Client: What are the two sequences?

Consultant: The target, a DUF3293 domain-containing protein from Pinirhizobacter, is: MALVNAHDTAYRRTDYRVRLPRGGHASIRVDAPLPPELSAVIGEACWAIITGWNPGSVRQSPEVNRAAQRRLLGLLKAASPSVLWPSVGVGNQLWREASLFVVGIDAWRILAIAEACGQHAIVCGKGKARPALAWL

The starting minibinder, of 93 residues, is: MSYEEERRRYEEIERQLDELERSDLSAEEFKERLMAIMKEHLDTLLDGANDEQSTRDFRGAKNRIFSRIRRLKQRVRRELRREARRRGLRDFR

Client: Where do they meet?

Consultant: The binder's second helix lies against target Ala107, Trp108, Leu111 and the strand from Cys124 to Lys126. Its third helix reaches target Ala134 and Leu136 and forms salt bridges with Asp31 and Glu115. All structures and binding effects here are computed, not measured.

Client: What do Leu42Glu, Leu46Gln and Arg70Ser do to the binder?

Consultant: Predicted binding is greatly reduced, with no reliable pose. Leu42 originally rests on target Ala107, Trp108 and Leu111, Leu46 on Ala107, Cys124 and Gly125, and Arg70 on Leu136. Polar replacements for the leucines probably suit that largely nonpolar surface poorly.

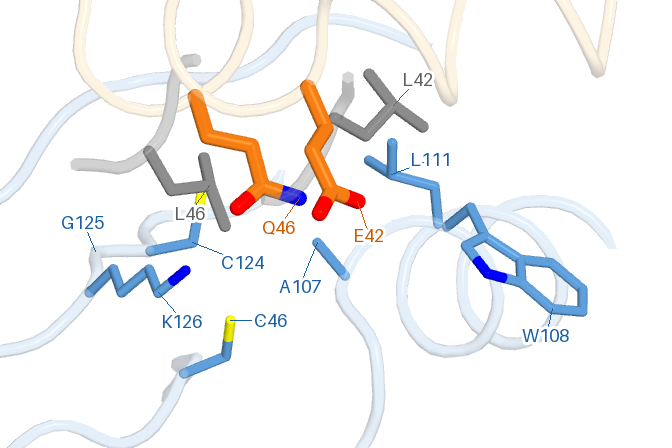
Leu46Gln and Leu42Glu near target Ala107, Trp108, Leu111 and Cys124, with old side chains gray, new ones orange and target residues blue. Only one of the repeated predictions is pictured each time, with dashes for its possible hydrogen bonds; the text counts only contacts that most of the models share.

Client: And Leu46Ile, Ala49Phe and Glu52Ser?

Consultant: They come out far behind the starting design in the prediction, and the binder's placement is uncertain. Isoleucine branches closer to the backbone, which may disturb the fit at target Gly125. Binder Ala49 and Glu52 only graze target Arg130 beforehand.

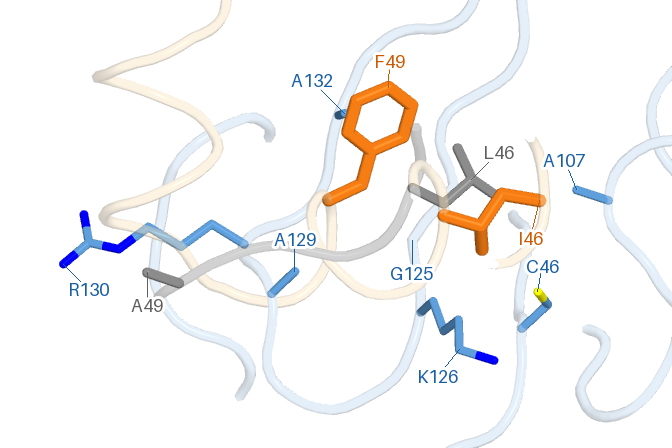
Leu46Ile and Ala49Phe, overlaid on the earlier pose, near target Gly125, Lys126 and Arg130.

Client: What about Arg70His, Lys73His and Gln74Asn?

Consultant: Predicted affinity increases, making this the best design so far. His70 keeps arginine's hydrogen bond to the target's Leu136 backbone, adds one to Asn5, and packs against Val4, His120 and Trp135. A compact ring with polar nitrogens seems suited to this mixed surface. His73 trades the salt bridge with target Glu115 for contact with Leu136, while position 74 makes no lasting contact. The pose also shifts, so no single substitution can take the credit.

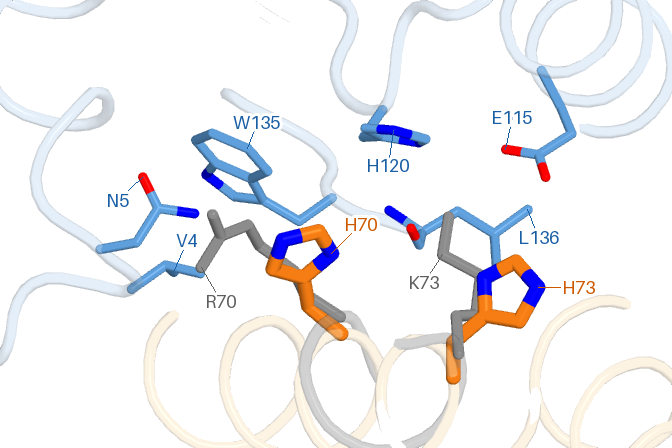
Arg70His and Lys73His near target Asn5, Glu115, Trp135 and Leu136, with the old binder overlaid on the new pose.

Client: Keeping those, how do Met35Phe, Leu42Ser and Ile69Glu fare?

Consultant: They are predicted to destabilize the complex severely, leaving no dependable pose. Serine is probably too small and polar to replace Leu42 against target Leu111. The variant also alters Met35, which lies on target Trp108 and Leu136, and puts a charge near Trp135.

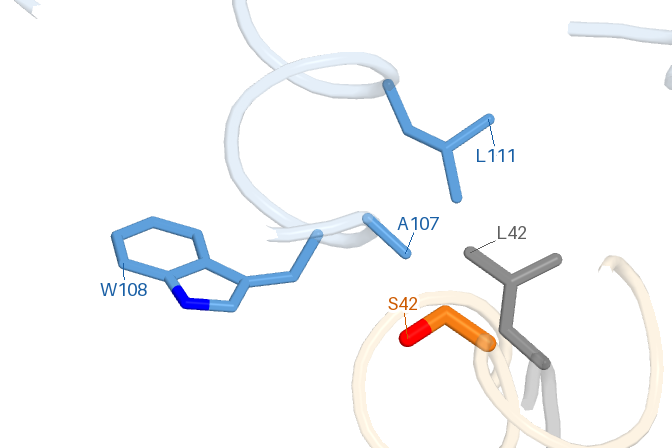
Leu42Ser beside target Ala107, Trp108 and Leu111.

Client: And Leu42Ile, Phe66Ile and Ile69Tyr?

Consultant: Predicted affinity decreases sharply, and the binder finds no clear placement. Phe66 had been packing on target Ala134 and Trp135. Both new isoleucines are hydrophobic, so shape may matter as much as greasiness.

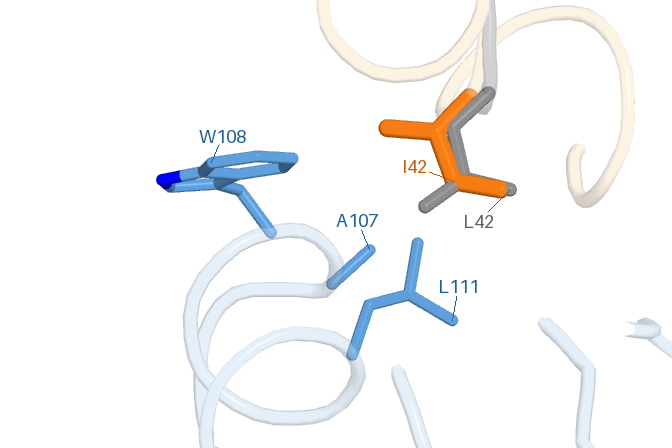
Leu42Ile beside target Ala107, Trp108 and Leu111.

Client: What happens with Lys39Arg, Glu52Phe and Phe66Tyr?

Consultant: The combination is predicted to be strongly deleterious, with no trustworthy pose. It removes Glu52's salt bridge to target Arg130, changes the side chain on Trp108, and adds a hydroxyl to the ring on Ala134. Any of these could contribute.

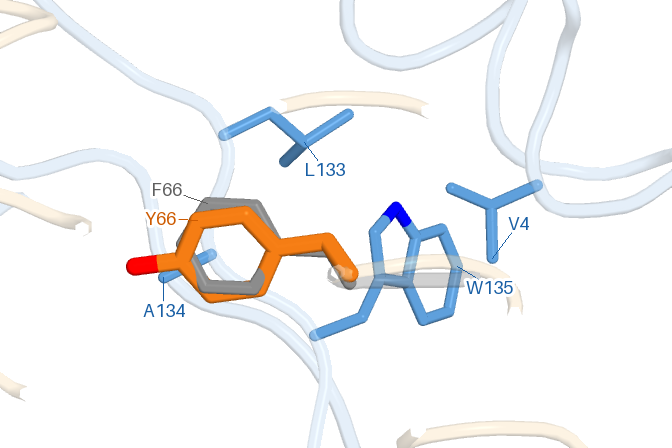
Phe66Tyr, overlaid on the earlier pose, near target Val4, Ala134 and Trp135.

Client: How about His41Met, Thr55Ile and Leu89Glu?

Consultant: Predicted binding is improved, and this becomes the best design so far. Thr55, in the third helix, only brushes target Arg130, whereas Ile55 packs against both Arg130 and Asp31, plausibly using their side-chain carbons. Positions 41 and 89 make no sustained contact but could act indirectly. Elsewhere, binder Lys31 gains a salt bridge to target Glu115, and Met38 moves from target Trp108 to Leu111.

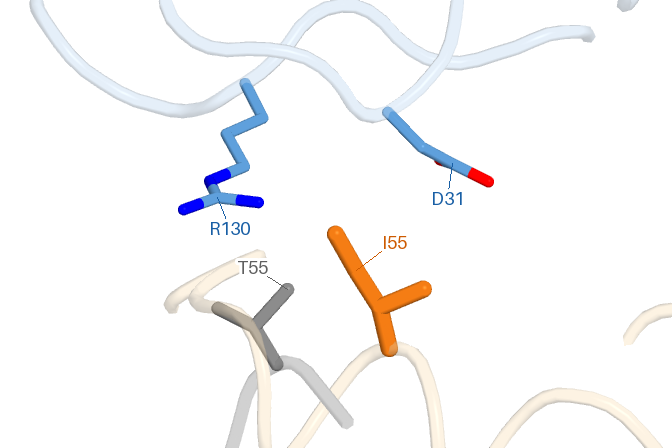
Thr55Ile beside target Asp31 and Arg130.

Client: On that design, what do Lys39Arg, Leu45Tyr and Asn63Asp give?

Consultant: The variant falls far behind in the prediction. Leu45 covers target Ala132 and Ala134, but tyrosine keeps only Ala132, perhaps fitting those small residues less well. Arg39 still meets target Trp108, Asp63 only skims Arg12, and Ile55 loses Asp31.

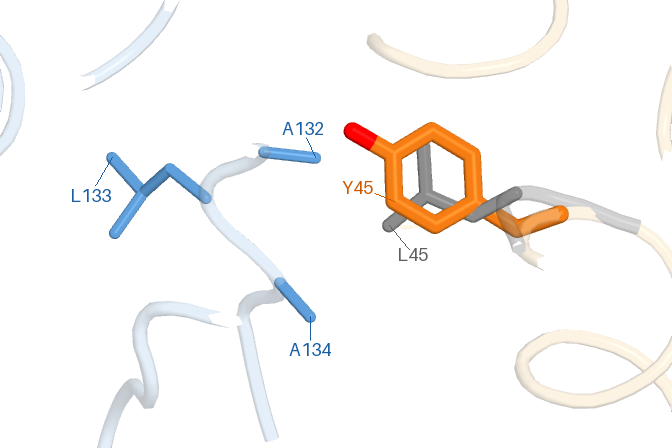
Leu45Tyr beside target Ala132, Leu133 and Ala134.

Client: And Leu42Ile, Glu52Leu and Phe66Met?

Consultant: Predicted binding is reduced. Position 42 switches from target Ala107 to Leu111, Leu52 packs on Arg130, and Met66 retains Ala134 and Trp135. Binder Leu45 loses target Ala132, suggesting that the packing nearby is disturbed.

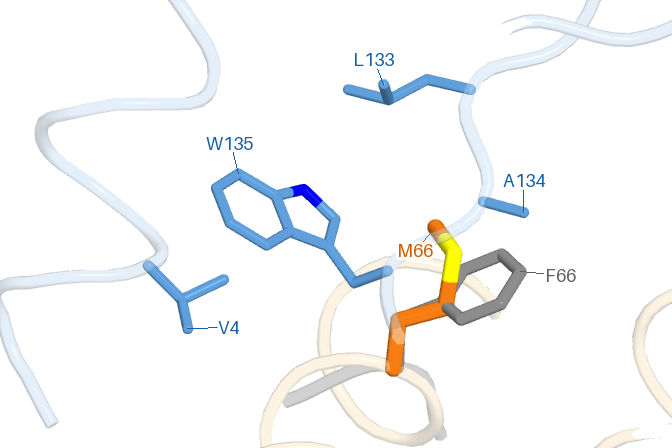
Phe66Met near target Val4, Ala134 and Trp135.

Client: What of Leu46Ile, Ile55His and Asn74Tyr?

Consultant: Predicted affinity decreases steeply, and the pose is unresolved. This alters both Leu46 on target Cys124 and Gly125 and Ile55 on Asp31 and Arg130, so two hydrophobic contacts may suffer. Asn74 had only been grazing target His120.

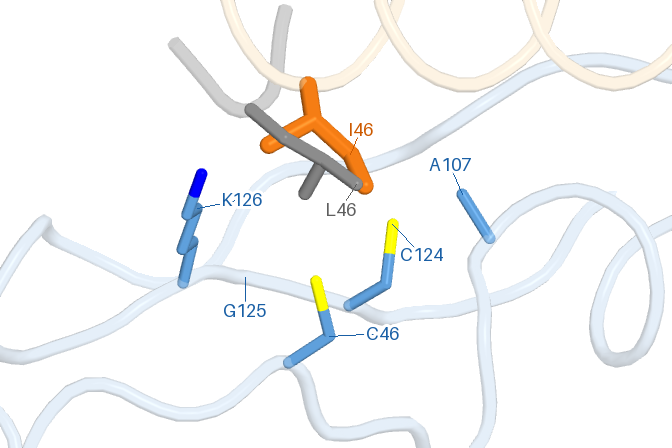
Leu46Ile near target Ala107, Cys124 and Gly125.

Client: How do Asn50His, Phe66Met and Ser67Arg compare?

Consultant: They are predicted to destabilize the complex greatly. Yet Arg67 gains a hydrogen bond to target Asn5, Met66 adds Leu133, and loop position 50 stays marginal. Binder Leu45 again loses target Ala132, and His73 stops packing on Glu115, but the contacts hardly explain so large a drop.

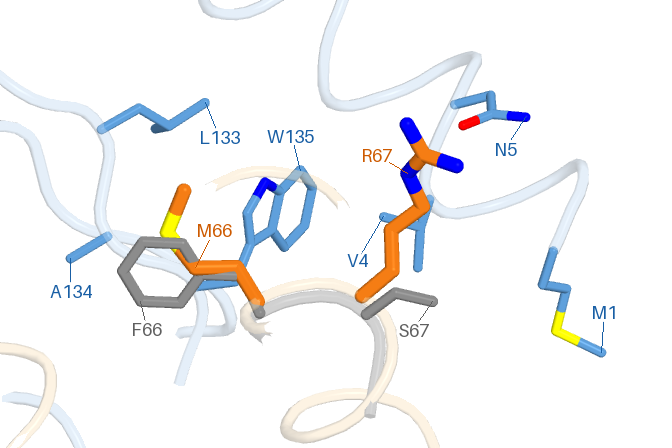
Phe66Met and Ser67Arg near target Val4, Asn5, Leu133 and Trp135.

Client: And Leu42Gly, Leu46Tyr and Ser67Asp?

Consultant: Predicted binding is much reduced, with no convincing pose. Glycine removes the side chain on target Ala107 and can weaken the helix, while tyrosine may be too bulky against Gly125. Ser67 had only slight contact with target Val4.

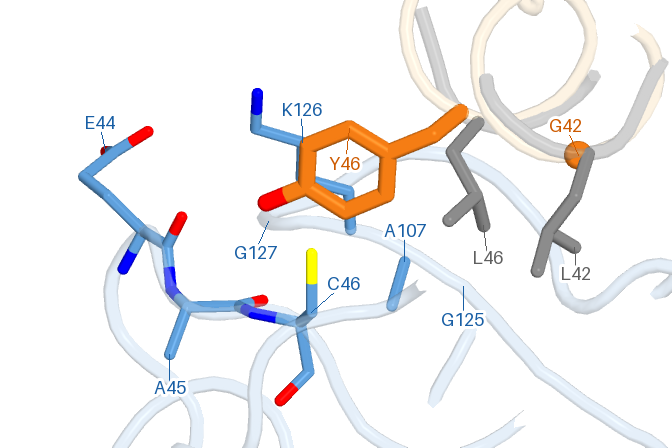
Leu46Tyr and Leu42Gly, overlaid on the earlier pose, near target Cys46, Ala107 and Gly125.

Client: What about Leu45Gly, Asn63Met and Phe66Tyr?

Consultant: That set is predicted to be highly deleterious. Gly45 loses target Ala132 and Ala134, and His70 loses Trp135. Tyr66 keeps phenylalanine's partners and Met63 packs on target Val4, Asn5 and Asp8, apparently without compensating.

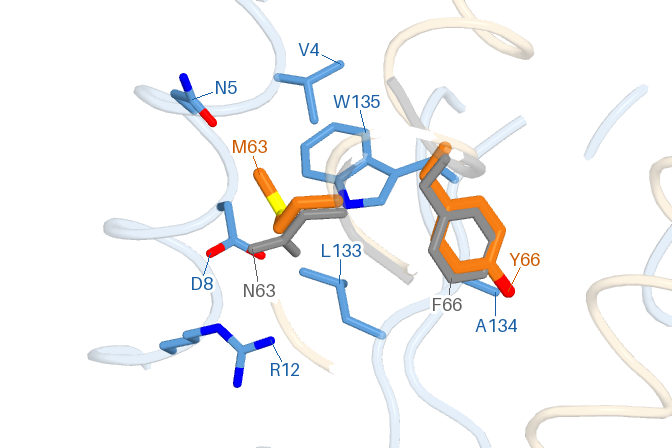
Phe66Tyr and Asn63Met near target Val4, Asn5, Asp8 and Trp135.

Client: And Asp47Lys, Arg59Ala and Ser67Gly?

Consultant: Predicted binding is essentially unchanged, so the best design so far stays. Asp47's salt bridge to target Lys126 and Arg59's to target Asp31 both disappear, while Gly67 still grazes Val4. The bridges may be worth little, or their loss may be offset by removing Arg59's repulsion with target Arg12 and by a new backbone hydrogen bond between binder Asn50 and target Arg130.

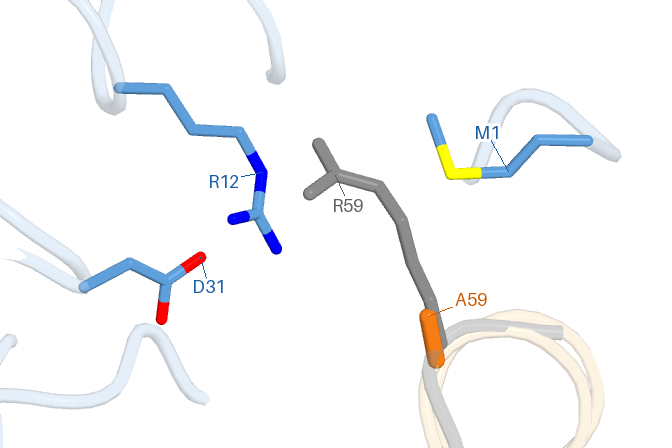
Arg59Ala near target Met1, Arg12 and Asp31.

Client: What do Lys31Val, Phe66Glu and His73Leu do?

Consultant: Predicted affinity decreases drastically, and no firm pose emerges. Binder Lys31 and His73 both make polar bonds to target Glu115, which valine and leucine cannot. Glu66 also brings a charge to the nonpolar Ala134 and Trp135 patch.

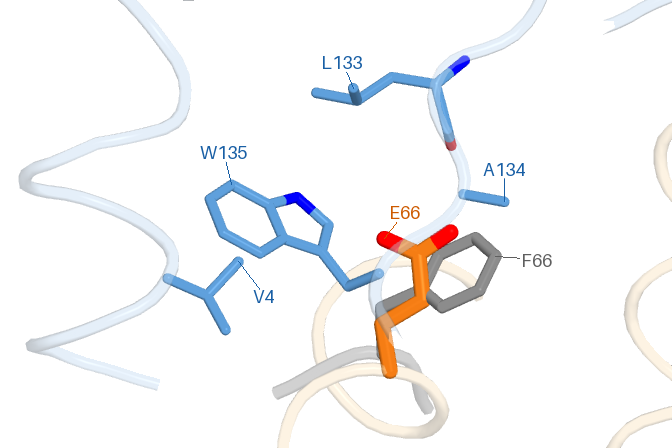
Phe66Glu near target Val4, Ala134 and Trp135.

Client: And Leu45Lys, Phe66Trp and Arg77Gln?

Consultant: They come out far behind in the prediction, without a credible pose. Lysine puts a charge by target Ala132 and Ala134, and tryptophan may crowd the neighboring space. Arg77 had only fleeting contact with target Glu115 and Gly118.

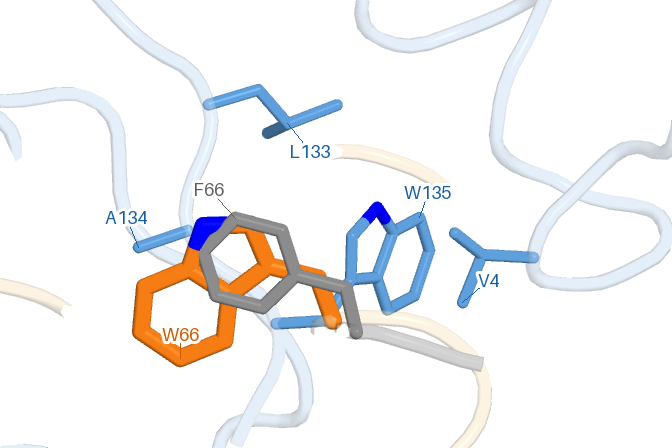
Phe66Trp, overlaid on the earlier pose, near target Leu133, Ala134 and Trp135.

Client: How do Lys39Arg, Ala49Gln and Phe66Met fare?

Consultant: Predicted binding is reduced. Ala49 only brushes target Ala129, while Gln49 hydrogen-bonds to Asp31 and the backbone of Arg130 and Pro131. Arg39 and Met66 keep their partners. As in every Met66 variant, however, Leu45 loses target Ala132, which may outweigh the new bonds.

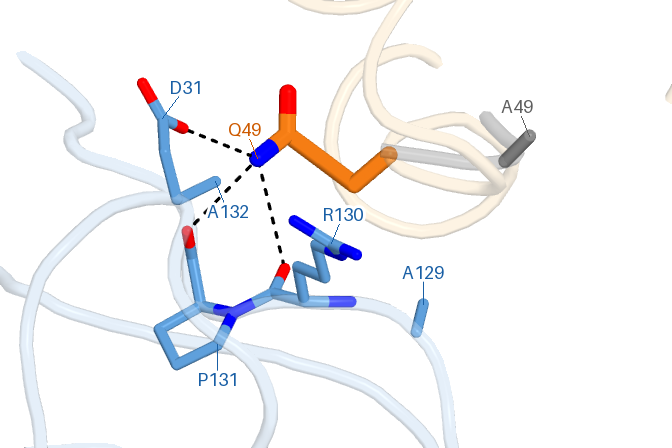
Ala49Gln near target Asp31, Arg130 and Pro131, with the old binder overlaid on the new pose.

Client: Which design is best overall?

Consultant: The one carrying His41Met, Thr55Ile, Arg70His, Lys73His, Gln74Asn and Leu89Glu, whose predicted binding is greatly improved over the start, with a confidently modelled interface: MSYEEERRRYEEIERQLDELERSDLSAEEFKERLMAIMKEMLDTLLDGANDEQSIRDFRGAKNRIFSRIHRLHNRVRRELRREARRRGERDFR

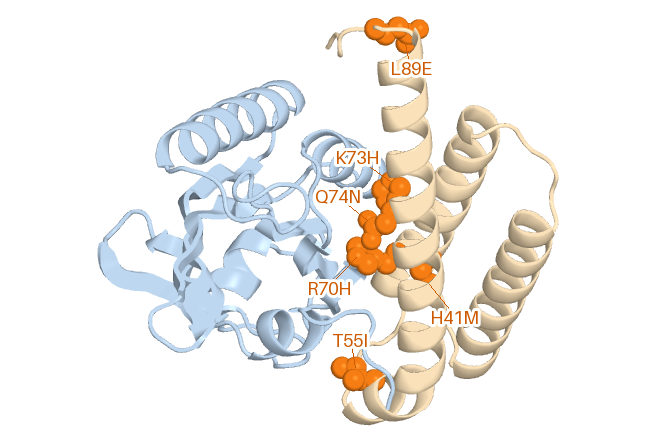
The final complex, with the target pale blue, the binder pale orange and side chains that differ from the start as orange spheres.

Client: So what does this target want from a binder?

Consultant: The predictions favor a closely fitted hydrophobic center: binder Leu42 on target Ala107, Leu46 on Cys124 and Gly125, Leu45 on Ala132 and Ala134, and Phe66 on Ala134 and Trp135. Every variant changing one of these falls behind, though always alongside other substitutions.

Around that center, they favor binder His70 for packing and hydrogen bonding among target Asn5, Trp135 and Leu136, Ile55 for nonpolar contact with Asp31 and Arg130, and Lys31 and His73 as polar partners for Glu115. The salt bridges from binder positions 47 and 59 appear more dispensable. They argue against charge, glycine, extra bulk or altered branching in the center, even when the same variant gains contacts at the edge.